The target was a RING-type E3 ubiquitin transferase from Pentapetalae.

Target sequence: MAKTRSIFSESITRVVTKKAMKKELLRLVKVIIDDEDYSIETIVDAEEILRALKLLQLNKSLFSFKLQDILLSCPEEFRCPLSKELMTDPVILSSGQTYDRPYIQEWLEAGNRTCPLTQKVLSSQAILTPNHILREMIAQWCKTKGIEFSALVKDEKIVEF

Starting binder sequence: QRYLVRFKDNTPASVPIKFAERLILNGFEDVVARMIPTPNGVRYTIRLRAPSAEDFERFLARQ

A model of the two together, with the target as the first chain:
Amino acid sequence: MAKTRSIFSESITRVVTKKAMKKELLRLVKVIIDDEDYSIETIVDAEEILRALKLLQLNKSLFSFKLQDILLSCPEEFRCPLSKELMTDPVILSSGQTYDRPYIQEWLEAGNRTCPLTQKVLSSQAILTPNHILREMIAQWCKTKGIEFSALVKDEKIVEF
Amino acid sequence: QRYLVRFKDNTPASVPIKFAERLILNGFEDVVARMIPTPNGVRYTIRLRAPSAEDFERFLARQ
Repeated sequence: MAKTRSIFSESITRVVTKKAMKKELLRLVKVIIDDEDYSIETIVDAEEILRALKLLQLNKSLFSFKLQDILLSCPEEFRCPLSKELMTDPVILSSGQTYDRPYIQEWLEAGNRTCPLTQKVLSSQAILTPNHILREMIAQWCKTKGIEFSALVKDEKIVEF
Repeated sequence: QRYLVRFKDNTPASVPIKFAERLILNGFEDVVARMIPTPNGVRYTIRLRAPSAEDFERFLARQ
């Protein structure tokens, strides 16, 4: 597993190197376009630059984990016991435990009839009661961190694969 | 656009892992894989964010 230290330490270098790579790629492409007898080495060099740029773009997804680091620092009481992520639609089970609705629904739809934390058997109706107070506390915490709470709401299209 | 990809129950773990790797390589964001216990085994899901539905549909066509 790659260490996060190596990824973060390369971010500034990546930006400077990326600009230089784009400049050289432009030069090589111009040679290919302008000269009918361009060398195979010109092609090979361009291919390597494109491969390096691709790798830098892949590291962009790791660099964008900054928001996820903030979300992981949230108070534990705001975190869903199933997903381990900040809750956006907290609901209370008959066991008294609160979960994020998408994840507890997945748990129940998988055929489980127990509270994940307490293992208590849930009522036959499995009523999910919105925890409005907790939701408001979470939204306020997000505001103090500069996080737009509405952007965290899970409006997902489901794809069966 | 956000998507939840659900794999068939008891799909081998290598399948969703490779799917998640391809998502990351193709520039999709917020890629998170989860394992959900079921009475008879496990179910995997992958959450992701795509720039557009067209980008994700194109990706799916290549899988």

All structures and effects on binding described here are computed estimates that have not been tested by experiment.

Binding was first evaluated for Arg2Met, which was predicted to weaken it. In the parent, the best design so far, Arg2 lay in the binder's first strand, resting against target Glu156 and forming a backbone hydrogen bond with Lys157. The variant could not be placed reliably on the target. Methionine can make the same backbone bond, so the loss of positive charge beside an acidic residue may have mattered.

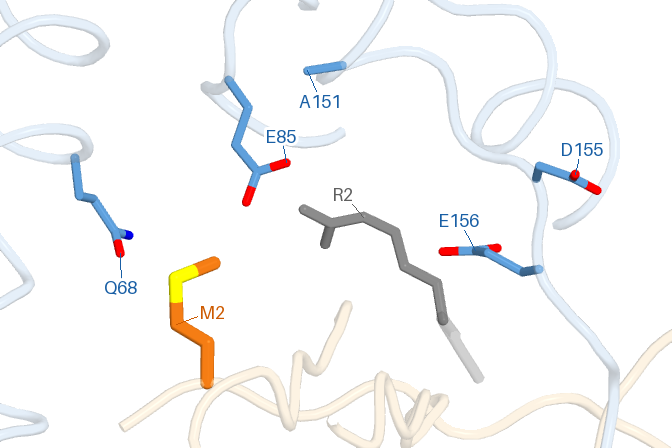
Arg2Met laid onto the parent's pose, with the old side chain in gray, the new one in orange and target residues, including Glu85, Asp155 and Glu156, in blue. Only one of the repeated predictions is pictured each time, with dashes for its possible hydrogen bonds; a bond that most other predictions lack is treated as absent in the text.

With Arg6Trp, the binder was expected to bind less strongly. Arg6, farther along that strand, had paired its backbone with target Val159 and Phe161 and formed a salt bridge with Glu160. No dependable pose emerged, perhaps because a bulky, neutral ring could not replace that charge pair.

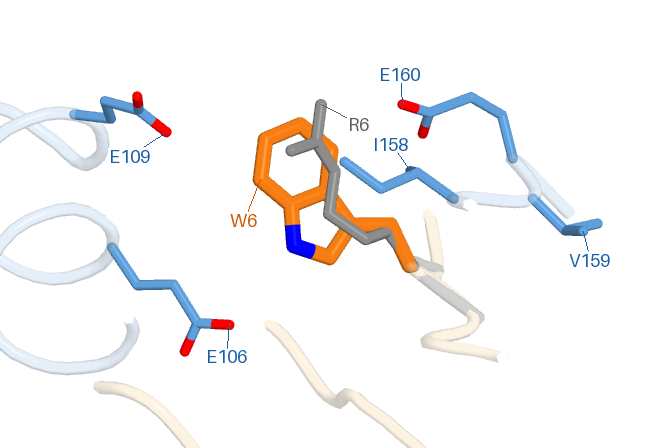
Arg6Trp laid onto the parent's pose near target Glu106, Glu109 and Glu160.

As far as predicted binding went, Arg34Ile was detrimental. From the binder's second strand, Arg34 had made a hydrogen bond to the backbone of target Ser83, a salt bridge with Glu85 and a contact with Tyr103. The variant's position was uncertain. Isoleucine suits a strand, but it probably lacked the reach and polar tip this site called for.

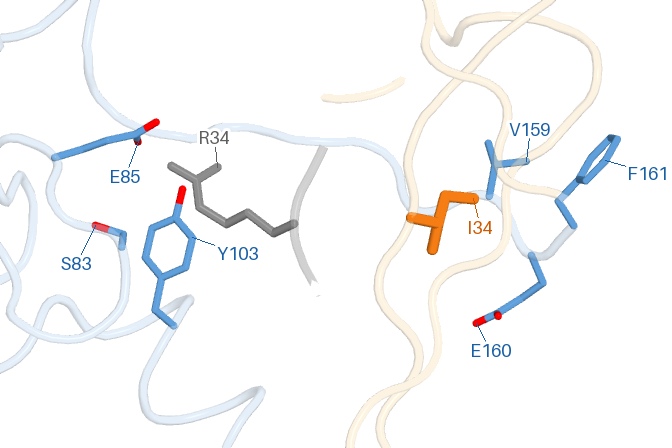
Arg34Ile laid onto the parent's pose near target Ser83, Glu85 and Tyr103.

Tyr3Glu and Val5Trp were evaluated together and were predicted to hurt binding. In the first strand, Tyr3 had lain against target Lys157 and Val159, and Val5 against Phe161. The model found no convincing arrangement for the variant. Losing an aromatic surface or crowding Phe161 could each have been responsible.

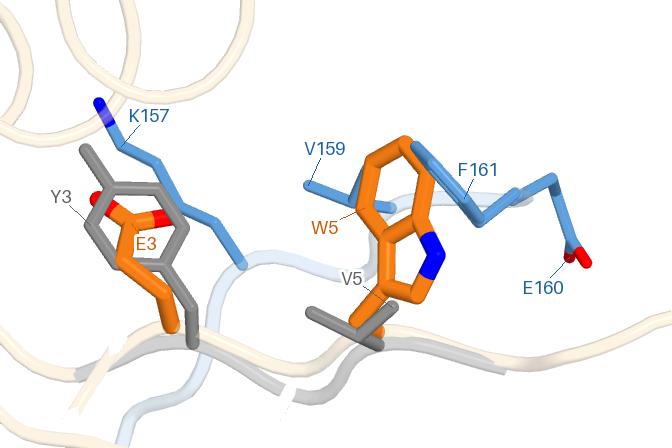
Tyr3Glu and Val5Trp laid onto the parent's pose near target Lys157, Val159 and Phe161.

A binder carrying Arg6His and Lys8Glu was expected to hold the target less tightly. Its pose was also unresolved. Histidine, shorter and mostly uncharged, was a poor substitute in the salt bridge to target Glu160. Lys8, in a binder loop, had only grazed target Phe161, although reversing its charge could have contributed too.

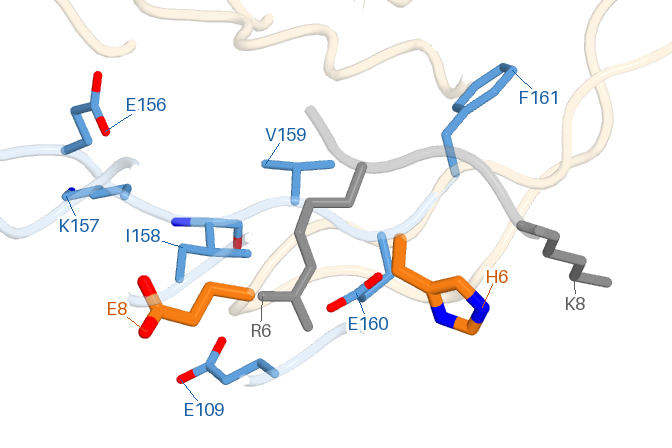
Arg6His and Lys8Glu laid onto the parent's pose near target Glu109, Glu160 and Phe161.

For binding, Arg6Pro was computed to be unfavorable. No reliable complex was obtained. Like tryptophan and histidine, proline gave up the positive charge facing target Glu160, a plausible common cause. It also lacks the backbone NH that a strand uses to pair with its neighbor.

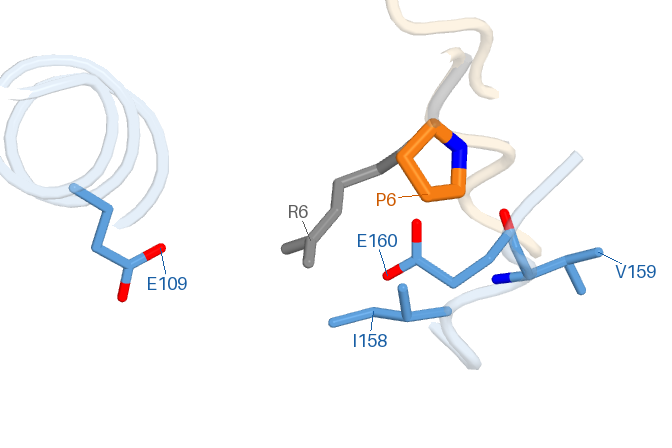
Arg6Pro laid onto the parent's pose near target Ile158, Val159 and Glu160.

Ser14Arg came next and was predicted to help binding greatly. Neither serine nor arginine at this position in the binder's first helix touched the target consistently, but the binder shifted its pose. The contacts did not explain the gain. This variant became the parent.

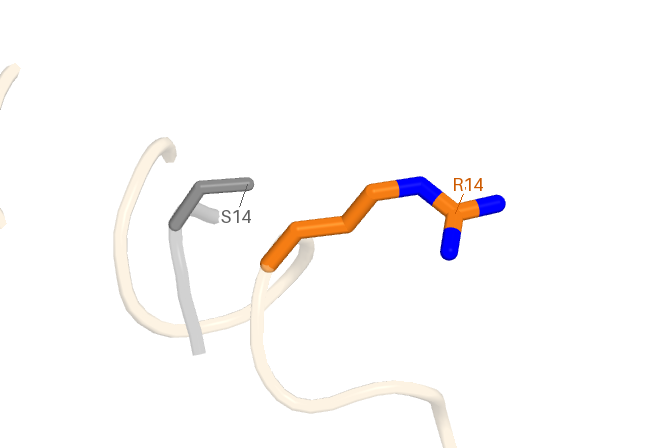
Ser14Arg, with no target residue near enough to be drawn.

Edited by Ile36Leu, the new parent was expected to bind less strongly. Both side chains sat against target Glu106 from the second strand, though the pose moved. The local contact offered no explanation for the decline.

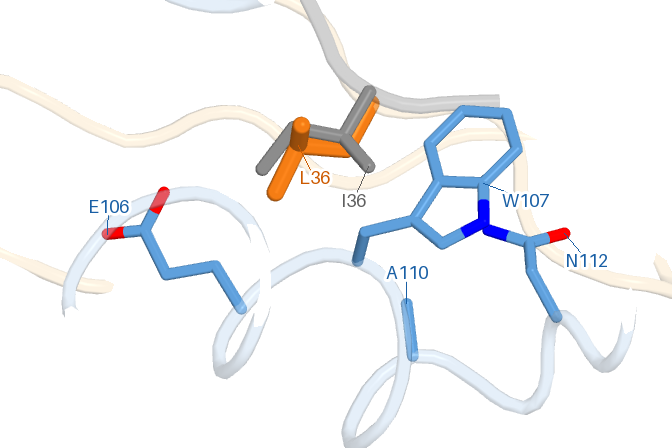
Ile36Leu beside target Glu106, Trp107, Ala110 and Asn112.

In terms of modeled binding, Tyr44Trp was detrimental. Tyr44, in the binder's third strand, had rested on target Phe8, whereas tryptophan found no lasting partner. The pose shifted, and binder Arg2 lost its contact with target Lys154. The larger ring may have fitted poorly in the space tyrosine occupied.

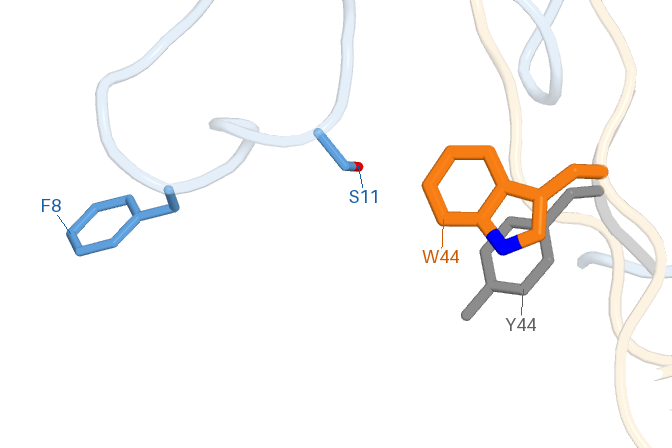
Tyr44Trp near target Phe8 and Ser11.

Binding was then evaluated for Met35Glu, which was predicted to strengthen it markedly. Met35, in the second strand, had touched target Phe8. Glutamate instead formed a salt bridge and a backbone hydrogen bond with target Arg14 and lay against Val16. The charge pair probably helped hold the strand alongside this target loop.

Elsewhere, binder Arg34 gained contact with target Arg14, Arg6 with target Ile158, and Arg47 with the backbone of target Pro102, while binder Gln63 left target Phe161. The change was carried forward.

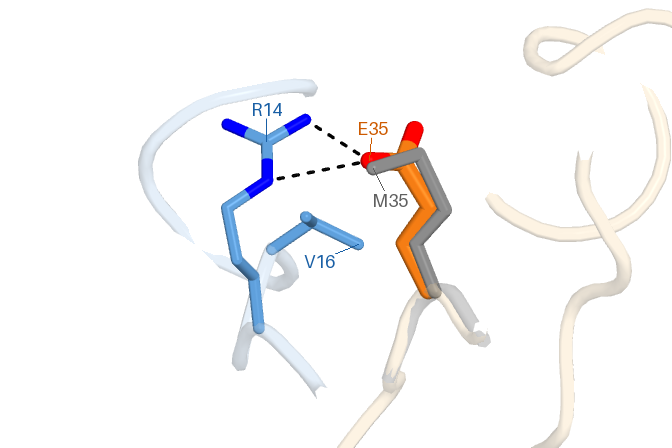
Met35Glu beside target Arg14 and Val16, with the old binder laid onto the new pose.

With Ala13Glu and Glu21Ala, both in the first helix, the binder was expected to bind more strongly. Ala13 had made no consistent contact, but glutamate reached target Ala20 and formed a salt bridge with Lys23. Glu21 had sat close to the like-charged target Glu48. Alanine removed that pairing and still touched Ile49, though it gave up a hydrogen bond to that residue's backbone.

Binder Lys18 traded a salt bridge with target Glu48 for contact with Asp45, and binder Arg14 now met target Glu24, close to the like-charged Arg27. Added attraction, relieved repulsion or both could explain the gain. Both changes entered the parent.

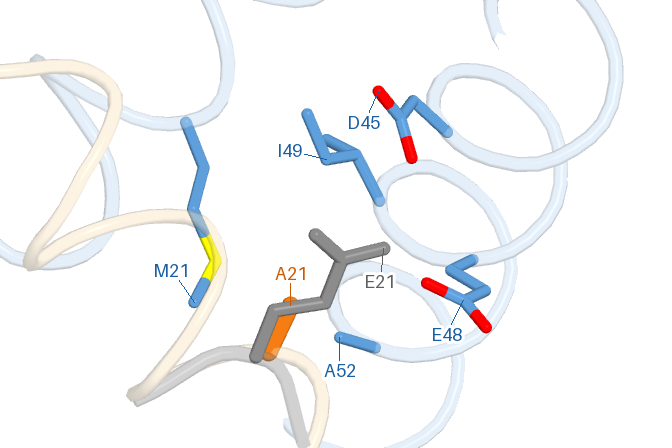
Glu21Ala among target Met21, Asp45, Glu48, Ile49 and Ala52.

As far as predicted binding went, Lys8Pro combined with Ile36Leu was about neutral. Proline brushed target Phe161 as lightly as lysine had. Ile36 now contacted target Thr13, Glu106 and Trp107, of which leucine kept only Thr13, and binder Arg34 exchanged a hydrogen bond to target Tyr103 for one to Thr13. Leucine had been unfavorable earlier, but both the parent and the accompanying change differed here. The parent was retained.

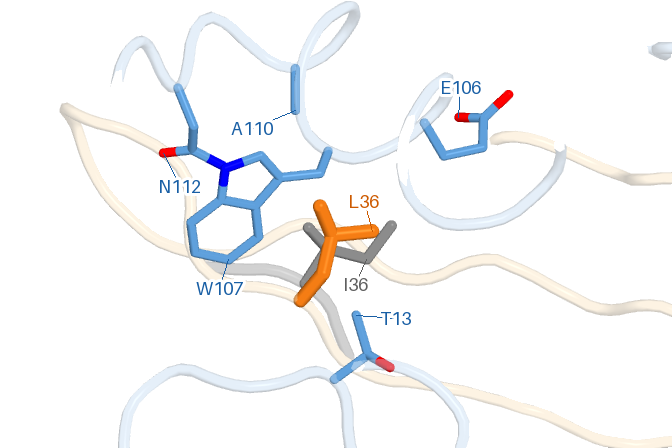
Ile36Leu near target Thr13, Glu106 and Trp107.

Ala33Glu and Glu35Phe were assessed together and were predicted to hurt binding severely. In the second strand, Glu33 preserved alanine's backbone bonds to target Val16 and Thr17. Phe35, however, lost the salt bridge and backbone bond to target Arg14 and only skimmed that loop. Other contacts went too, including binder Tyr44 with target Val16. Losing Glu35 was the likelier cause, given its earlier benefit, but the changes were not separated.

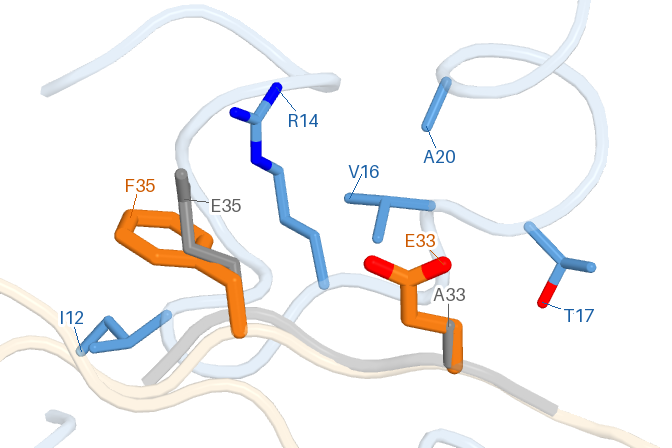
Ala33Glu and Glu35Phe beside target Ile12, Arg14, Val16 and Thr17.

Given Val5Ile and Arg34Val, the binder was expected to bind far less strongly. The variant had no trustworthy pose. Isoleucine added just one carbon to the side chain facing target Phe161. Valine, by contrast, removed an arginine that touched target Thr13, Arg14 and Val15 and bonded with Ser83, Glu85 and Tyr103. The earlier Arg34Ile result made position 34 the stronger suspect.

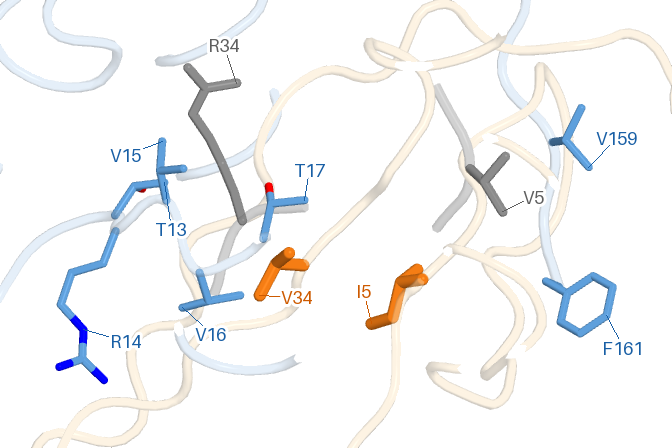
Arg34Val and Val5Ile laid onto the parent's pose near target Thr13, Arg14, Val15 and Phe161.

For modeled binding, Leu25Arg was roughly neutral. Leu25, in the first helix, had nestled against target Glu48, Arg51 and Ala52. Arginine formed a salt bridge with Glu48, but lost Ala52 and brought its charge near Arg51. These effects may have canceled, and the parent kept leucine.

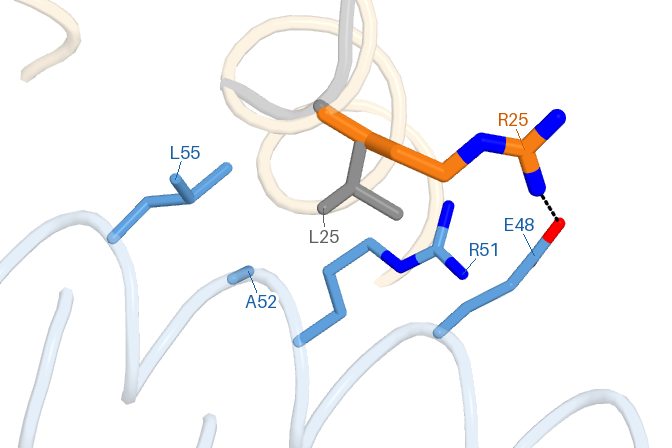
Leu25Arg beside target Glu48, Arg51, Ala52 and Leu55.

Binding was evaluated for Arg34Tyr with Arg47Val, which were predicted to weaken it greatly. Tyr34 still touched target Thr13, Val15, Ser83 and Tyr103, but offered Glu85 a hydrogen bond in place of a salt bridge. In the third strand, Val47 retained contact with target Tyr103 while losing arginine's bonds to Glu156 and the Pro102 backbone. Binder Arg2 picked up a salt bridge with Glu156, apparently too little to compensate. Removing two positive charges near acidic residues probably mattered, though the share of each was unknown.

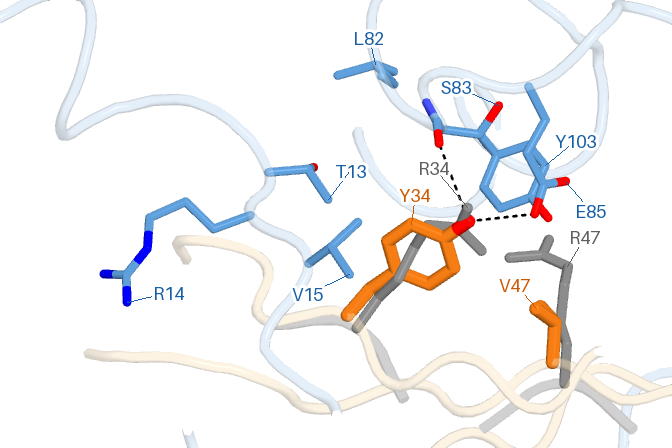
Arg34Tyr and Arg47Val near target Ser83, Glu85 and Tyr103.

With Arg14Lys and Pro39Asn, the binder was expected to bind about as strongly as before. Lysine matched arginine's position against target Glu24 and near Arg27, suggesting that either long, basic side chain could serve. In a binder loop, Asn39 made only glancing contact with target Gly111, where proline had sat more closely. Neither change was kept.

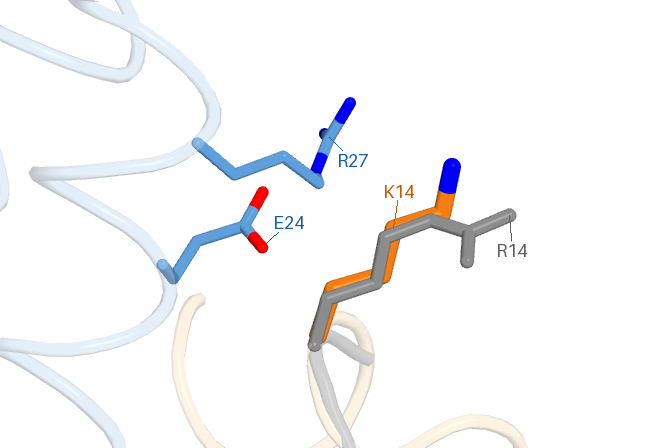
Arg14Lys beside target Glu24 and Arg27.

As for predicted binding, Leu25Arg together with Tyr44Trp was detrimental. Arg25 again formed a salt bridge with target Glu48, and Trp44 lay on target Val16 as tyrosine had. Binder Glu13, Arg14 and Pro37 lost contacts with target Ala20, Glu24 and Ile12, respectively. Since Leu25Arg alone had been neutral, tryptophan was the probable cause, perhaps by subtly displacing the binder. The parent stood.

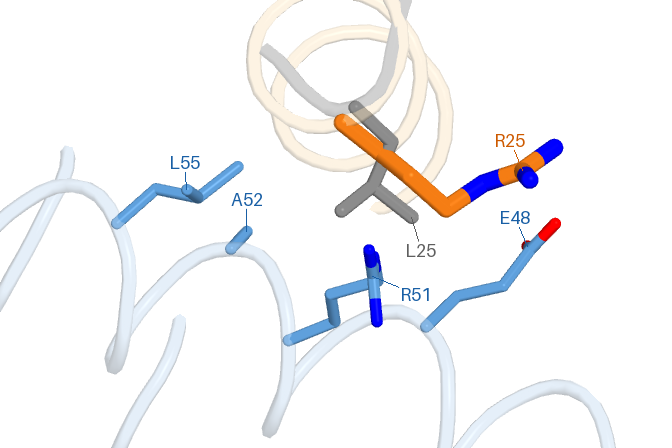
Leu25Arg near target Glu48, Arg51 and Ala52.

The best design overall carried Ala13Glu, Ser14Arg, Glu21Ala and Met35Glu. It had a confidently modeled interface and was predicted to bind far better than the starting binder.

Final binder sequence: QRYLVRFKDNTPERVPIKFAARLILNGFEDVVAREIPTPNGVRYTIRLRAPSAEDFERFLARQ

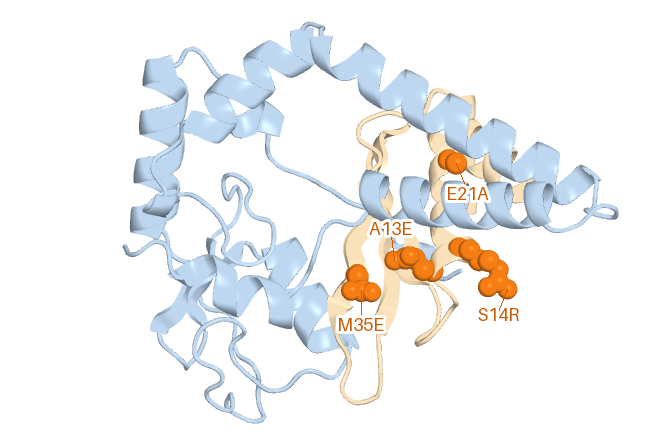
The final complex, with the target in pale blue, the binder in pale orange and the side chains that differ from the start as orange spheres.

The predictions favored a binder that paired two strands with the target: the first with target Lys157 to Phe161, and the second with target Arg14 to Thr17. Along the first, they favored retaining Arg2 beside target Glu156, Arg6 facing Glu106 and Glu160, and the packing of Tyr3 and Val5. The second was best served by Arg34 reaching target Ser83, Glu85 and Tyr103, and by an acidic residue at 35 facing target Arg14. Binder Arg47 added a salt bridge to target Glu156, although it was never changed alone.

On the binder's helix, the predictions favored a long basic residue at 14 and, as a pair, glutamate at 13 near target Lys23 and a small neutral residue at 21 near target Glu48. Positions 8, 25 and 39 appeared more tolerant, and leucine offered no advantage over Ile36. The changes to avoid were removing the positive charge at 2, 6 or 34, replacing Glu35 with a hydrophobic residue, and enlarging Tyr44 to tryptophan.